The target was a cysteine proteinase inhibitor from Dioscorea zingiberensis: MRVQNAHLVFIDVVKVTILPEVEGVIYYITLKASNFGVEQLYEAKVWVKDSTDYIELLDFHHVVDVLKDVETDKEKAHSNLVYFAKFAVKEYNREKNVDLVFVKVVDGRTEPVLDGKLYYITLEASNLGVVRSCEAIVWVKSSNIWPWLELVDFKPLLFSTPADK

The starting binder was a nanobody, numbered sequentially along its chain: QVQLVESGGGLVQAEGSLRLSCLVSGDDFEYAALGWYRQAPGKQREFVARIDFLDNTAYADSVRGRFTISKDNSKKTLYLQMGSLQPEDTAVYYCRLVSRGDYWGQGTQVTVSS

In silico complex, binder last:
């Protein structure tokens, strides 16, 4: 839905993602604005052209029904959650030059964003036989240009839980 | 380092078929987005097809229904099955991988004669 005939008052920038392009950079901006006194989320797509000061608003729209997507496909969402948890462990191992072994997903949620989804994942991984709880944030970028994955954050928690039976 | 090597190009008659392969060395194949681009003489490089890490595919309008992108994670190989080839499909075809970085192959020539 395009935002036309609106009385938007800017509140805050929630998120900015940057996508390199052939002739410039595209910014995906998630922002909060009040529309007739109601706080809502909006997505803006802004193109900044290389070697010029040209800036173009490519798209601007209201973000709707974010929570309903999470409710409609629990089996697919679980499969994706495990898949991205494994990615997070692999990427953390590469980045830190360590050898965590993925054990399982404990919990997770998703958040639709301007370019794709954020996966907030609580997982267990073992290190030298010791199982540890970890929290990871994985950005699954999905655009009409080129989708890709990024590990945004990975935090092994301070305490570990031995495998219990 | 990620490296991409295309193969399977060549000369083919119109209405013929070819299968291009792109062998990827290095990490990231399983979690990458992969695709094909092509560049005809005197033209800009154009999008042909992509397959992402969840196996979602997209095609340029000019090739939809004729070309099929696929991949084999165990062989770290991306494929482009090209059918019903026309002289307008003549180009250098490039493999692309996007993950932590953006990587291109050196290209393989496809020539379609009438």
């Amino acid at each position: 839905m395009r935002v036309q005939n609106a009385h938007l008052v800017f509140i805050d920038v929630v998120k900015v993602t940057i996508l390199p392009e052939v002739e410039g950079v595209i910014y995906y901006i998630t922002l909060k604005a009040s529309n007739f006194g109601v706080e809502q989320l909006y997505e803006a797509k802004v193109w900044v052209k290389d070697s010029t000061d040209y800036i173009e608003l490519l798209d601007f729209h209201h973000v709707v029904d974010v929570l309903k997507d999470v409710e409609t496909d629990k089996e697919k969402a679980h499969s994706n959650l495990v898949y991205f948890a494994k990615f997070a462990v692999k990427e953390y191992n590469r980045e830190k030059n360590v050898d965590l072994v993925f054990v399982k997903v404990v919990d997770g949620r998703t958040e639709p964003v301007l370019d794709g989804k954020l996966y907030y994942i609580t997982l267990e991984a073992s290190n030298l036989g010791v199982v540890r709880s970890c929290e990871a944030i994985v950005w699954v970028k999905s655009s009409n240009i080129w989708p890709w994955l990024e590990l945004v954050d990975f935090k092994p928690l301070l305490f570990s839980t031995p495998a219990d039976k | 380092q990620v490296q991409l090597v295309e193969s399977g190009g060549g000369l083919v008659q119109a209405e013929g078929s070819l299968r291009l392969s792109c062998l990827v060395s290095g990490d990231d194949f399983e979690y990458a987005a992969l695709g094909w681009y092509r560049q005809a003489p005197g033209k800009q490089r154009e999008f042909v097809a992509r397959i992402d890490f969840l196996d979602n595919t997209a095609y340029a309008d000019s090739v939809r229904g004729r070309f099929t992108i696929s991949k084999d994670n165990s062989k770290k190989t991306l494929y482009l099955q090209m059918g019903s080839l026309q002289p307008e499909d003549t180009a250098v075809y490039y493999c692309r991988l996007v993950s932590r970085g953006d990587y291109w192959g050196q290209g393989t020539q496809v020539t379609v004669s009438s």

All structures and changes in binding described here were predicted by computation, and none was measured.

The first candidate put tryptophan in place of the binder's Arg100, in CDR3, and predicted affinity decreased. Neither it nor the starting nanobody could be placed reliably on the target, so no contacts explained the drop.

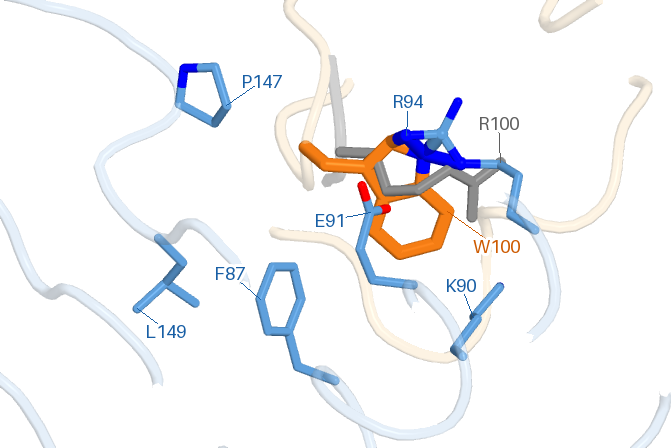
Tryptophan (orange) in place of Arg100 (gray), with target residues (blue) including Phe87, Glu91 and Arg94. In every panel, a dashed line is a polar contact in that particular model; a bond that most other predictions lack is treated as absent in the text.

The second candidate had glycine in place of Tyr31 and isoleucine in place of Leu34 in CDR1, with alanine in place of Arg100. It came out behind in the prediction. Its position on the target was also uncertain, and the starting sequence remained the incumbent.

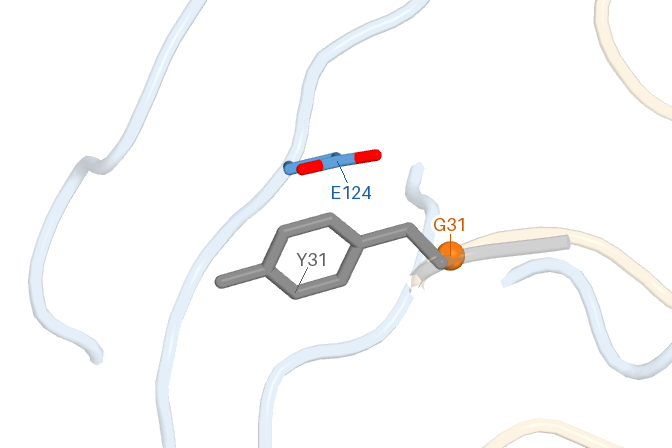
Glycine in place of Tyr31, with target Glu124.

With asparagine in place of Asp27 in CDR1 and tyrosine in place of both Asp28 and Arg100, computed binding went down. Exchanging three charged side chains for neutral ones yielded no dependable binding mode to interpret.

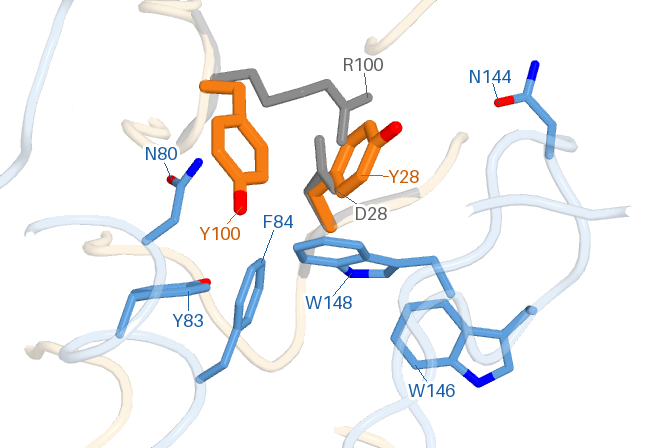
Tyrosines in place of Arg100 and Asp28, with target residues including Tyr83, Phe84, Trp146 and Trp148.

Phenylalanine in place of Tyr31, together with methionine in place of Ser99 in CDR3, increased predicted affinity, and this candidate became the incumbent. A defined interface now emerged. Phe31 lay against the target's helical residues Tyr83, Lys86, Phe87 and Lys90 and its strand residue Leu149, while Met99 rested on target Phe87. Both nonpolar side chains plausibly suited this surface of rings and aliphatic carbon, although their contributions were not separated.

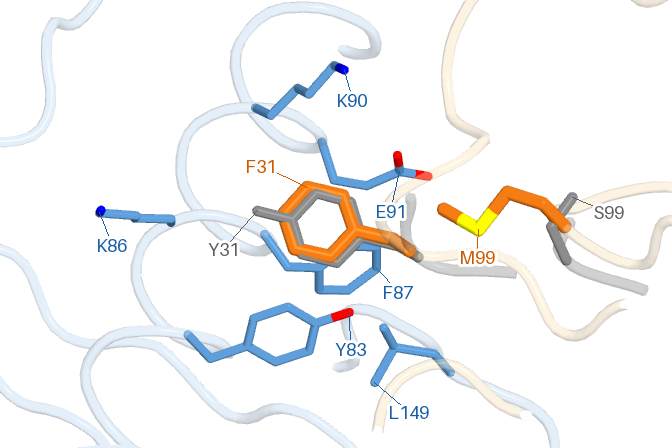
Phenylalanine in place of Tyr31 and methionine in place of Ser99, with target residues including Tyr83, Phe87 and Leu149.

Asparagine in place of Phe31 gave lower predicted affinity than the incumbent. The ring had bridged the target's helix and Leu149, and without it the complex was no longer well defined. A small polar amide probably could not cover the same nonpolar surface.

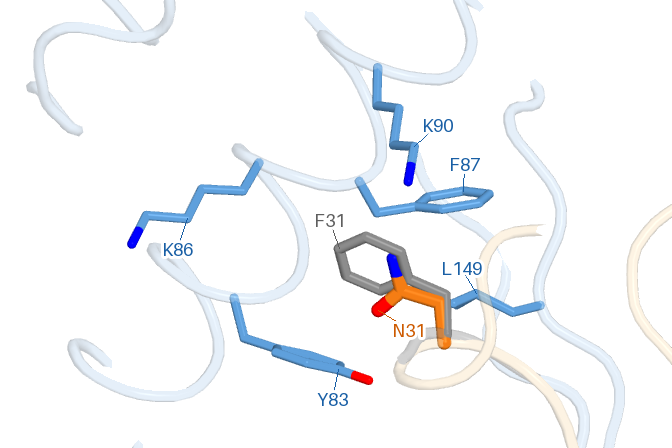
Asparagine in place of Phe31, with target Tyr83, Lys86, Phe87, Lys90 and Leu149.

Serine in place of Phe31 was paired with tryptophan in place of Val98 in CDR3, and computed binding went down sharply. Val98 had touched target Trp146 and Trp148, whereas the candidate had no reliable placement. Loss of the Phe31 ring, crowding at position 98 or both could have been responsible.

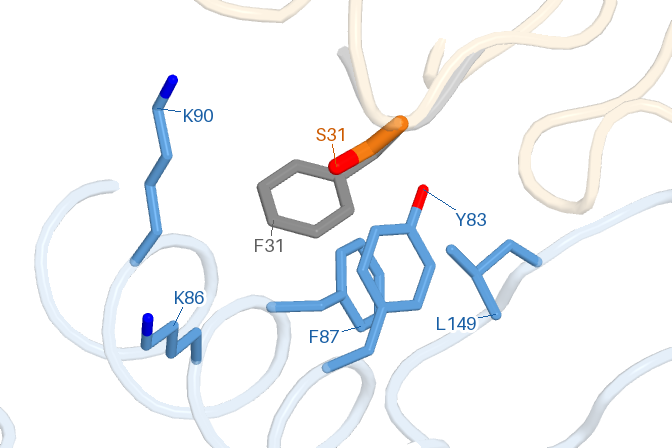
Serine in place of Phe31, with target Tyr83, Lys86, Phe87, Lys90 and Leu149.

A candidate with serine in place of Ala33, in CDR1, came out ahead in the prediction and became the incumbent. Alanine had sat against the target's loop residues Trp146 and Pro147. Serine kept the Trp146 contact and formed a hydrogen bond to the backbone of Pro147. The gain likely came from supplying a polar partner for the main chain with very little added bulk.

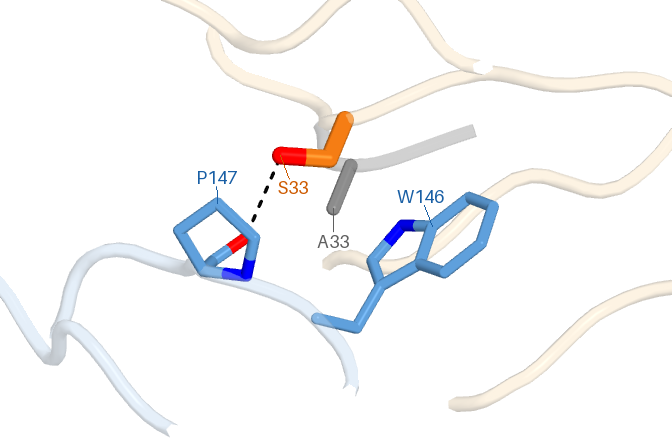
Serine in place of Ala33, with target Trp146 and Pro147.

With leucine in place of Arg100, predicted affinity was much lower. The arginine had formed a salt bridge with target Glu91 and lain against target Arg94, despite their like charges. Leucine could not form that ion pair, and the binding mode became uncertain, suggesting that the salt bridge outweighed any repulsion.

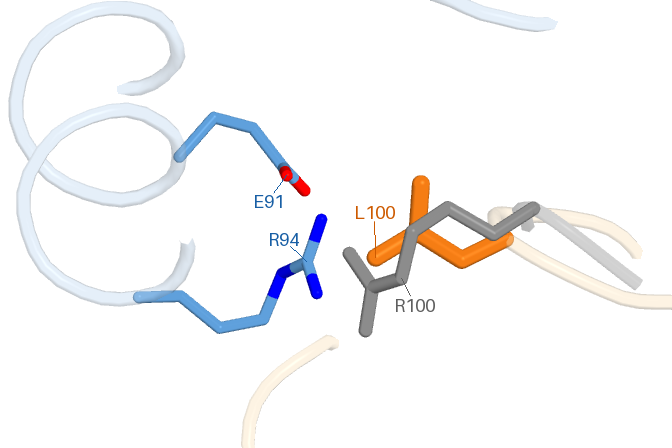
Leucine in place of Arg100, with target Glu91 and Arg94.

Asparagine in place of Asp52, in CDR2, decreased predicted affinity steeply. Asp52 had touched target Pro147, and the candidate lacked a settled position. Because the two side chains are nearly the same size, charge or hydrogen bonding may have mattered, but the proline contact alone did not explain the loss.

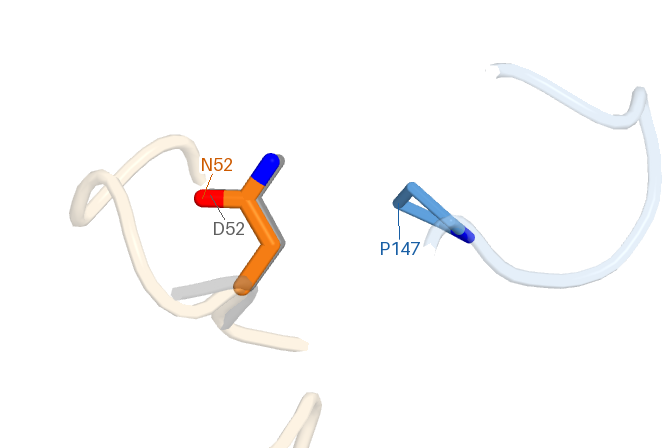
Asparagine in place of Asp52, with target Pro147.

The next candidate carried tyrosine in place of Phe31 and phenylalanine in place of Arg100, and it came out far behind in the prediction. No trustworthy interface remained. It added a hydroxyl to a ring that had nestled against the target helix and removed the charge paired with target Glu91. Since losing Arg100 had already been costly alone, the hydroxyl's effect could not be judged.

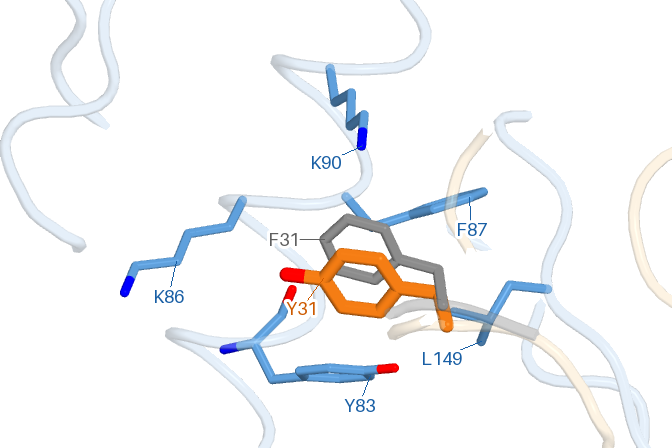
Tyrosine in place of Phe31, with target Tyr83, Lys86, Phe87, Lys90 and Leu149.

Phenylalanine in place of Ser33, histidine in place of Arg50 in CDR2 and serine in place of Met99 together sent computed binding far down. In the incumbent, Ser33 and Arg50 had met target Trp146 and Pro147, and Met99 had met target Phe87. The candidate could not be positioned with confidence. A bulky ring unable to make serine's hydrogen bond was one possible cause, and shorter side chains at the other two sites were another.

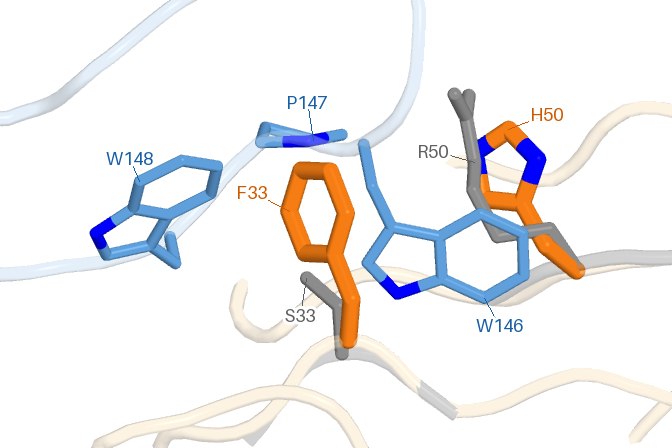
Phenylalanine in place of Ser33 and histidine in place of Arg50, with target Trp146, Pro147 and Trp148.

Another candidate combined leucine in place of Phe31, histidine in place of Ser33 and tryptophan in place of Phe53 in CDR2. Its predicted affinity was far lower. Phe53 had fitted among target Tyr83, Phe84, Val140, Pro147, Trp148 and Leu149, but no clear arrangement survived the replacements. Larger residues at 33 and 53 may have crowded the site while position 31 lost its ring.

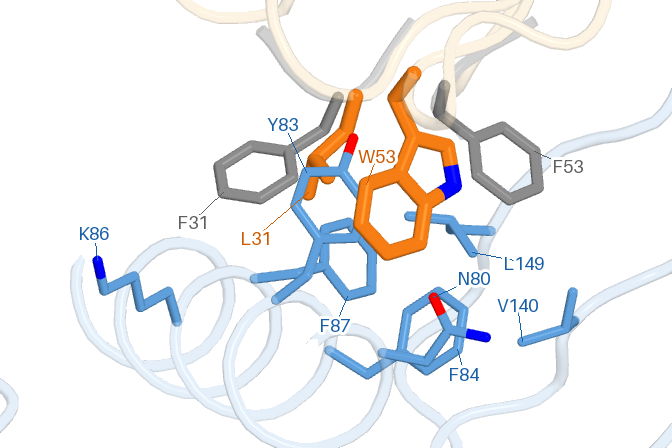
Tryptophan in place of Phe53 and leucine in place of Phe31, with target residues including Tyr83, Phe84, Phe87 and Leu149.

When glutamate in place of Ser33 was combined with serine in place of Leu54 in CDR2, predicted affinity decreased greatly. Leu54 had covered target Tyr83 and Phe84, and the candidate's orientation was unresolved. Losing that nonpolar cover or bringing a carboxylate near the backbone carbonyl of target Pro147 could each have been unfavorable.

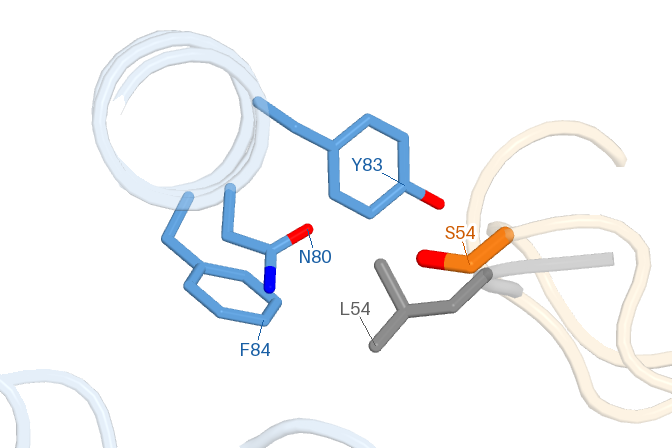
Serine in place of Leu54, with target Asn80, Tyr83 and Phe84.

Serine in place of Glu30 in CDR1, methionine in place of Ser33 and tryptophan in place of Arg50 left the candidate far behind in the prediction. Its contacts could not be assigned reliably. Glu30 had bonded to target Tyr83 through its own backbone, which serine could in principle also do. The bulky replacements facing target Trp146 and Pro147 therefore seemed the likelier causes.

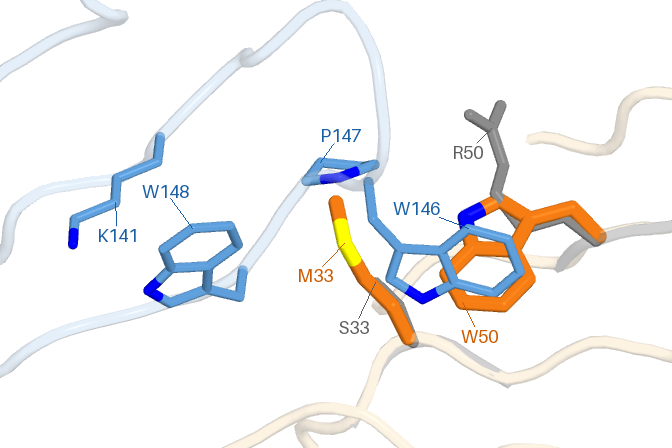
Tryptophan in place of Arg50 and methionine in place of Ser33, with target Lys141, Trp146, Pro147 and Trp148.

With leucine in place of Phe53, computed binding was essentially unchanged, and the incumbent was retained. Leucine preserved the backbone hydrogen bond to target Tyr83 and the packing against Tyr83, Pro147, Trp148 and Leu149. It no longer reached target Phe84 or Val140, and binder Arg50 lost contact with Pro147. A smaller hydrophobic side chain apparently sufficed here.

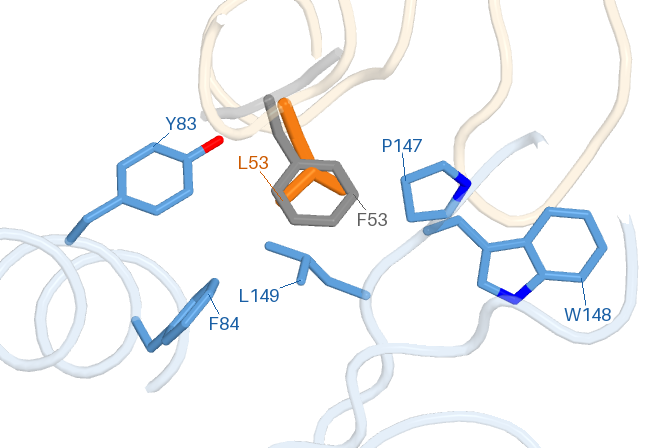
Leucine in place of Phe53, with target Tyr83, Phe84, Pro147, Trp148 and Leu149.

Leucine in place of Ala58 in CDR2 was combined with tyrosine in place of Arg96 and lysine in place of Val98 in CDR3. Predicted affinity was much higher, and the candidate became the incumbent. Ala58 had made no consistent contact, whereas Leu58 reached target Ile145. The binder's framework residue Phe47 also gained a contact with Ile145, while Arg50 lost its contact with target Pro147. Tyr96 lay against target Trp146, and Lys98 against Trp146 and Trp148, as their predecessors had. Better burial of Ile145, aromatic packing by tyrosine and a lysine cation near the indole rings were all plausible contributors, but none was tested alone.

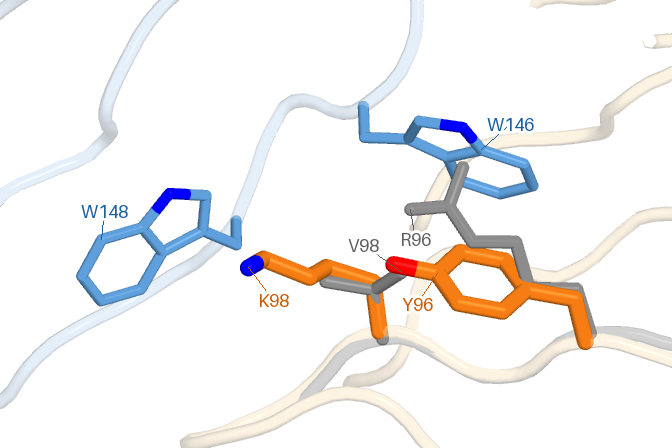
Lysine in place of Val98 and tyrosine in place of Arg96, with target Trp146 and Trp148.

With glutamate in place of Leu58 and threonine in place of Tyr96, computed binding went down markedly. Glu58 made no lasting contact where leucine had met target Ile145. Thr96 still touched target Trp146, but binder Phe47 lost both Ile145 and Trp146. The pattern suggested that this target loop favored broad nonpolar cover, though the loss could not be divided between the replacements.

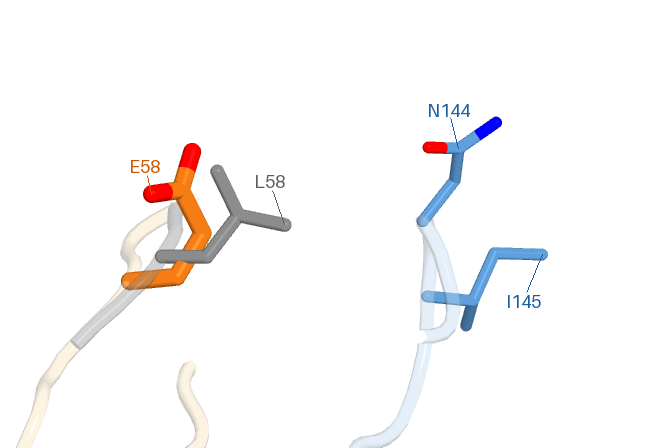
Glutamate in place of Leu58, with target Asn144 and Ile145.

The best design overall carried Phe31, Ser33, Leu58, Tyr96, Lys98 and Met99. It came out far ahead of the start in the prediction, with an interface modelled at moderate confidence.

Its sequence was: QVQLVESGGGLVQAEGSLRLSCLVSGDDFEFASLGWYRQAPGKQREFVARIDFLDNTLYADSVRGRFTISKDNSKKTLYLQMGSLQPEDTAVYYCYLKMRGDYWGQGTQVTVSS

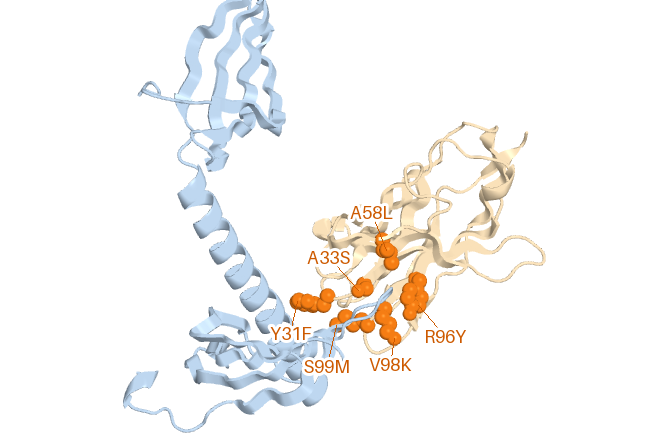
The whole final complex, with the target in pale blue, the binder in pale orange and side chains that differ from the start as orange spheres.

Overall, the predictions favored a binder that covered the target's aromatic helix face and the adjoining stretch from Ile145 to Leu149. Along the helix, they favored phenylalanine at binder position 31 and arginine at 100 to pair with target Glu91, accompanied by nonpolar Leu54 and Met99. Position 53 spanned both regions and accepted either phenylalanine or leucine. At the target loop, the preferred residues were a small hydrogen-bonding serine at 33 and aspartate at 52. Leu58, Tyr96 and Lys98 were favored as a group around target Ile145, Trp146 and Trp148, where the binder's Tyr37, Phe47 and Arg50 also made contact. The predictions argued against a small polar residue at 31 and against removing the charge at 52 or 100. Less directly, because those replacements came only in combinations, they also disfavored large or charged residues at 33, polar ones at 54 or 58, and a small one at 96.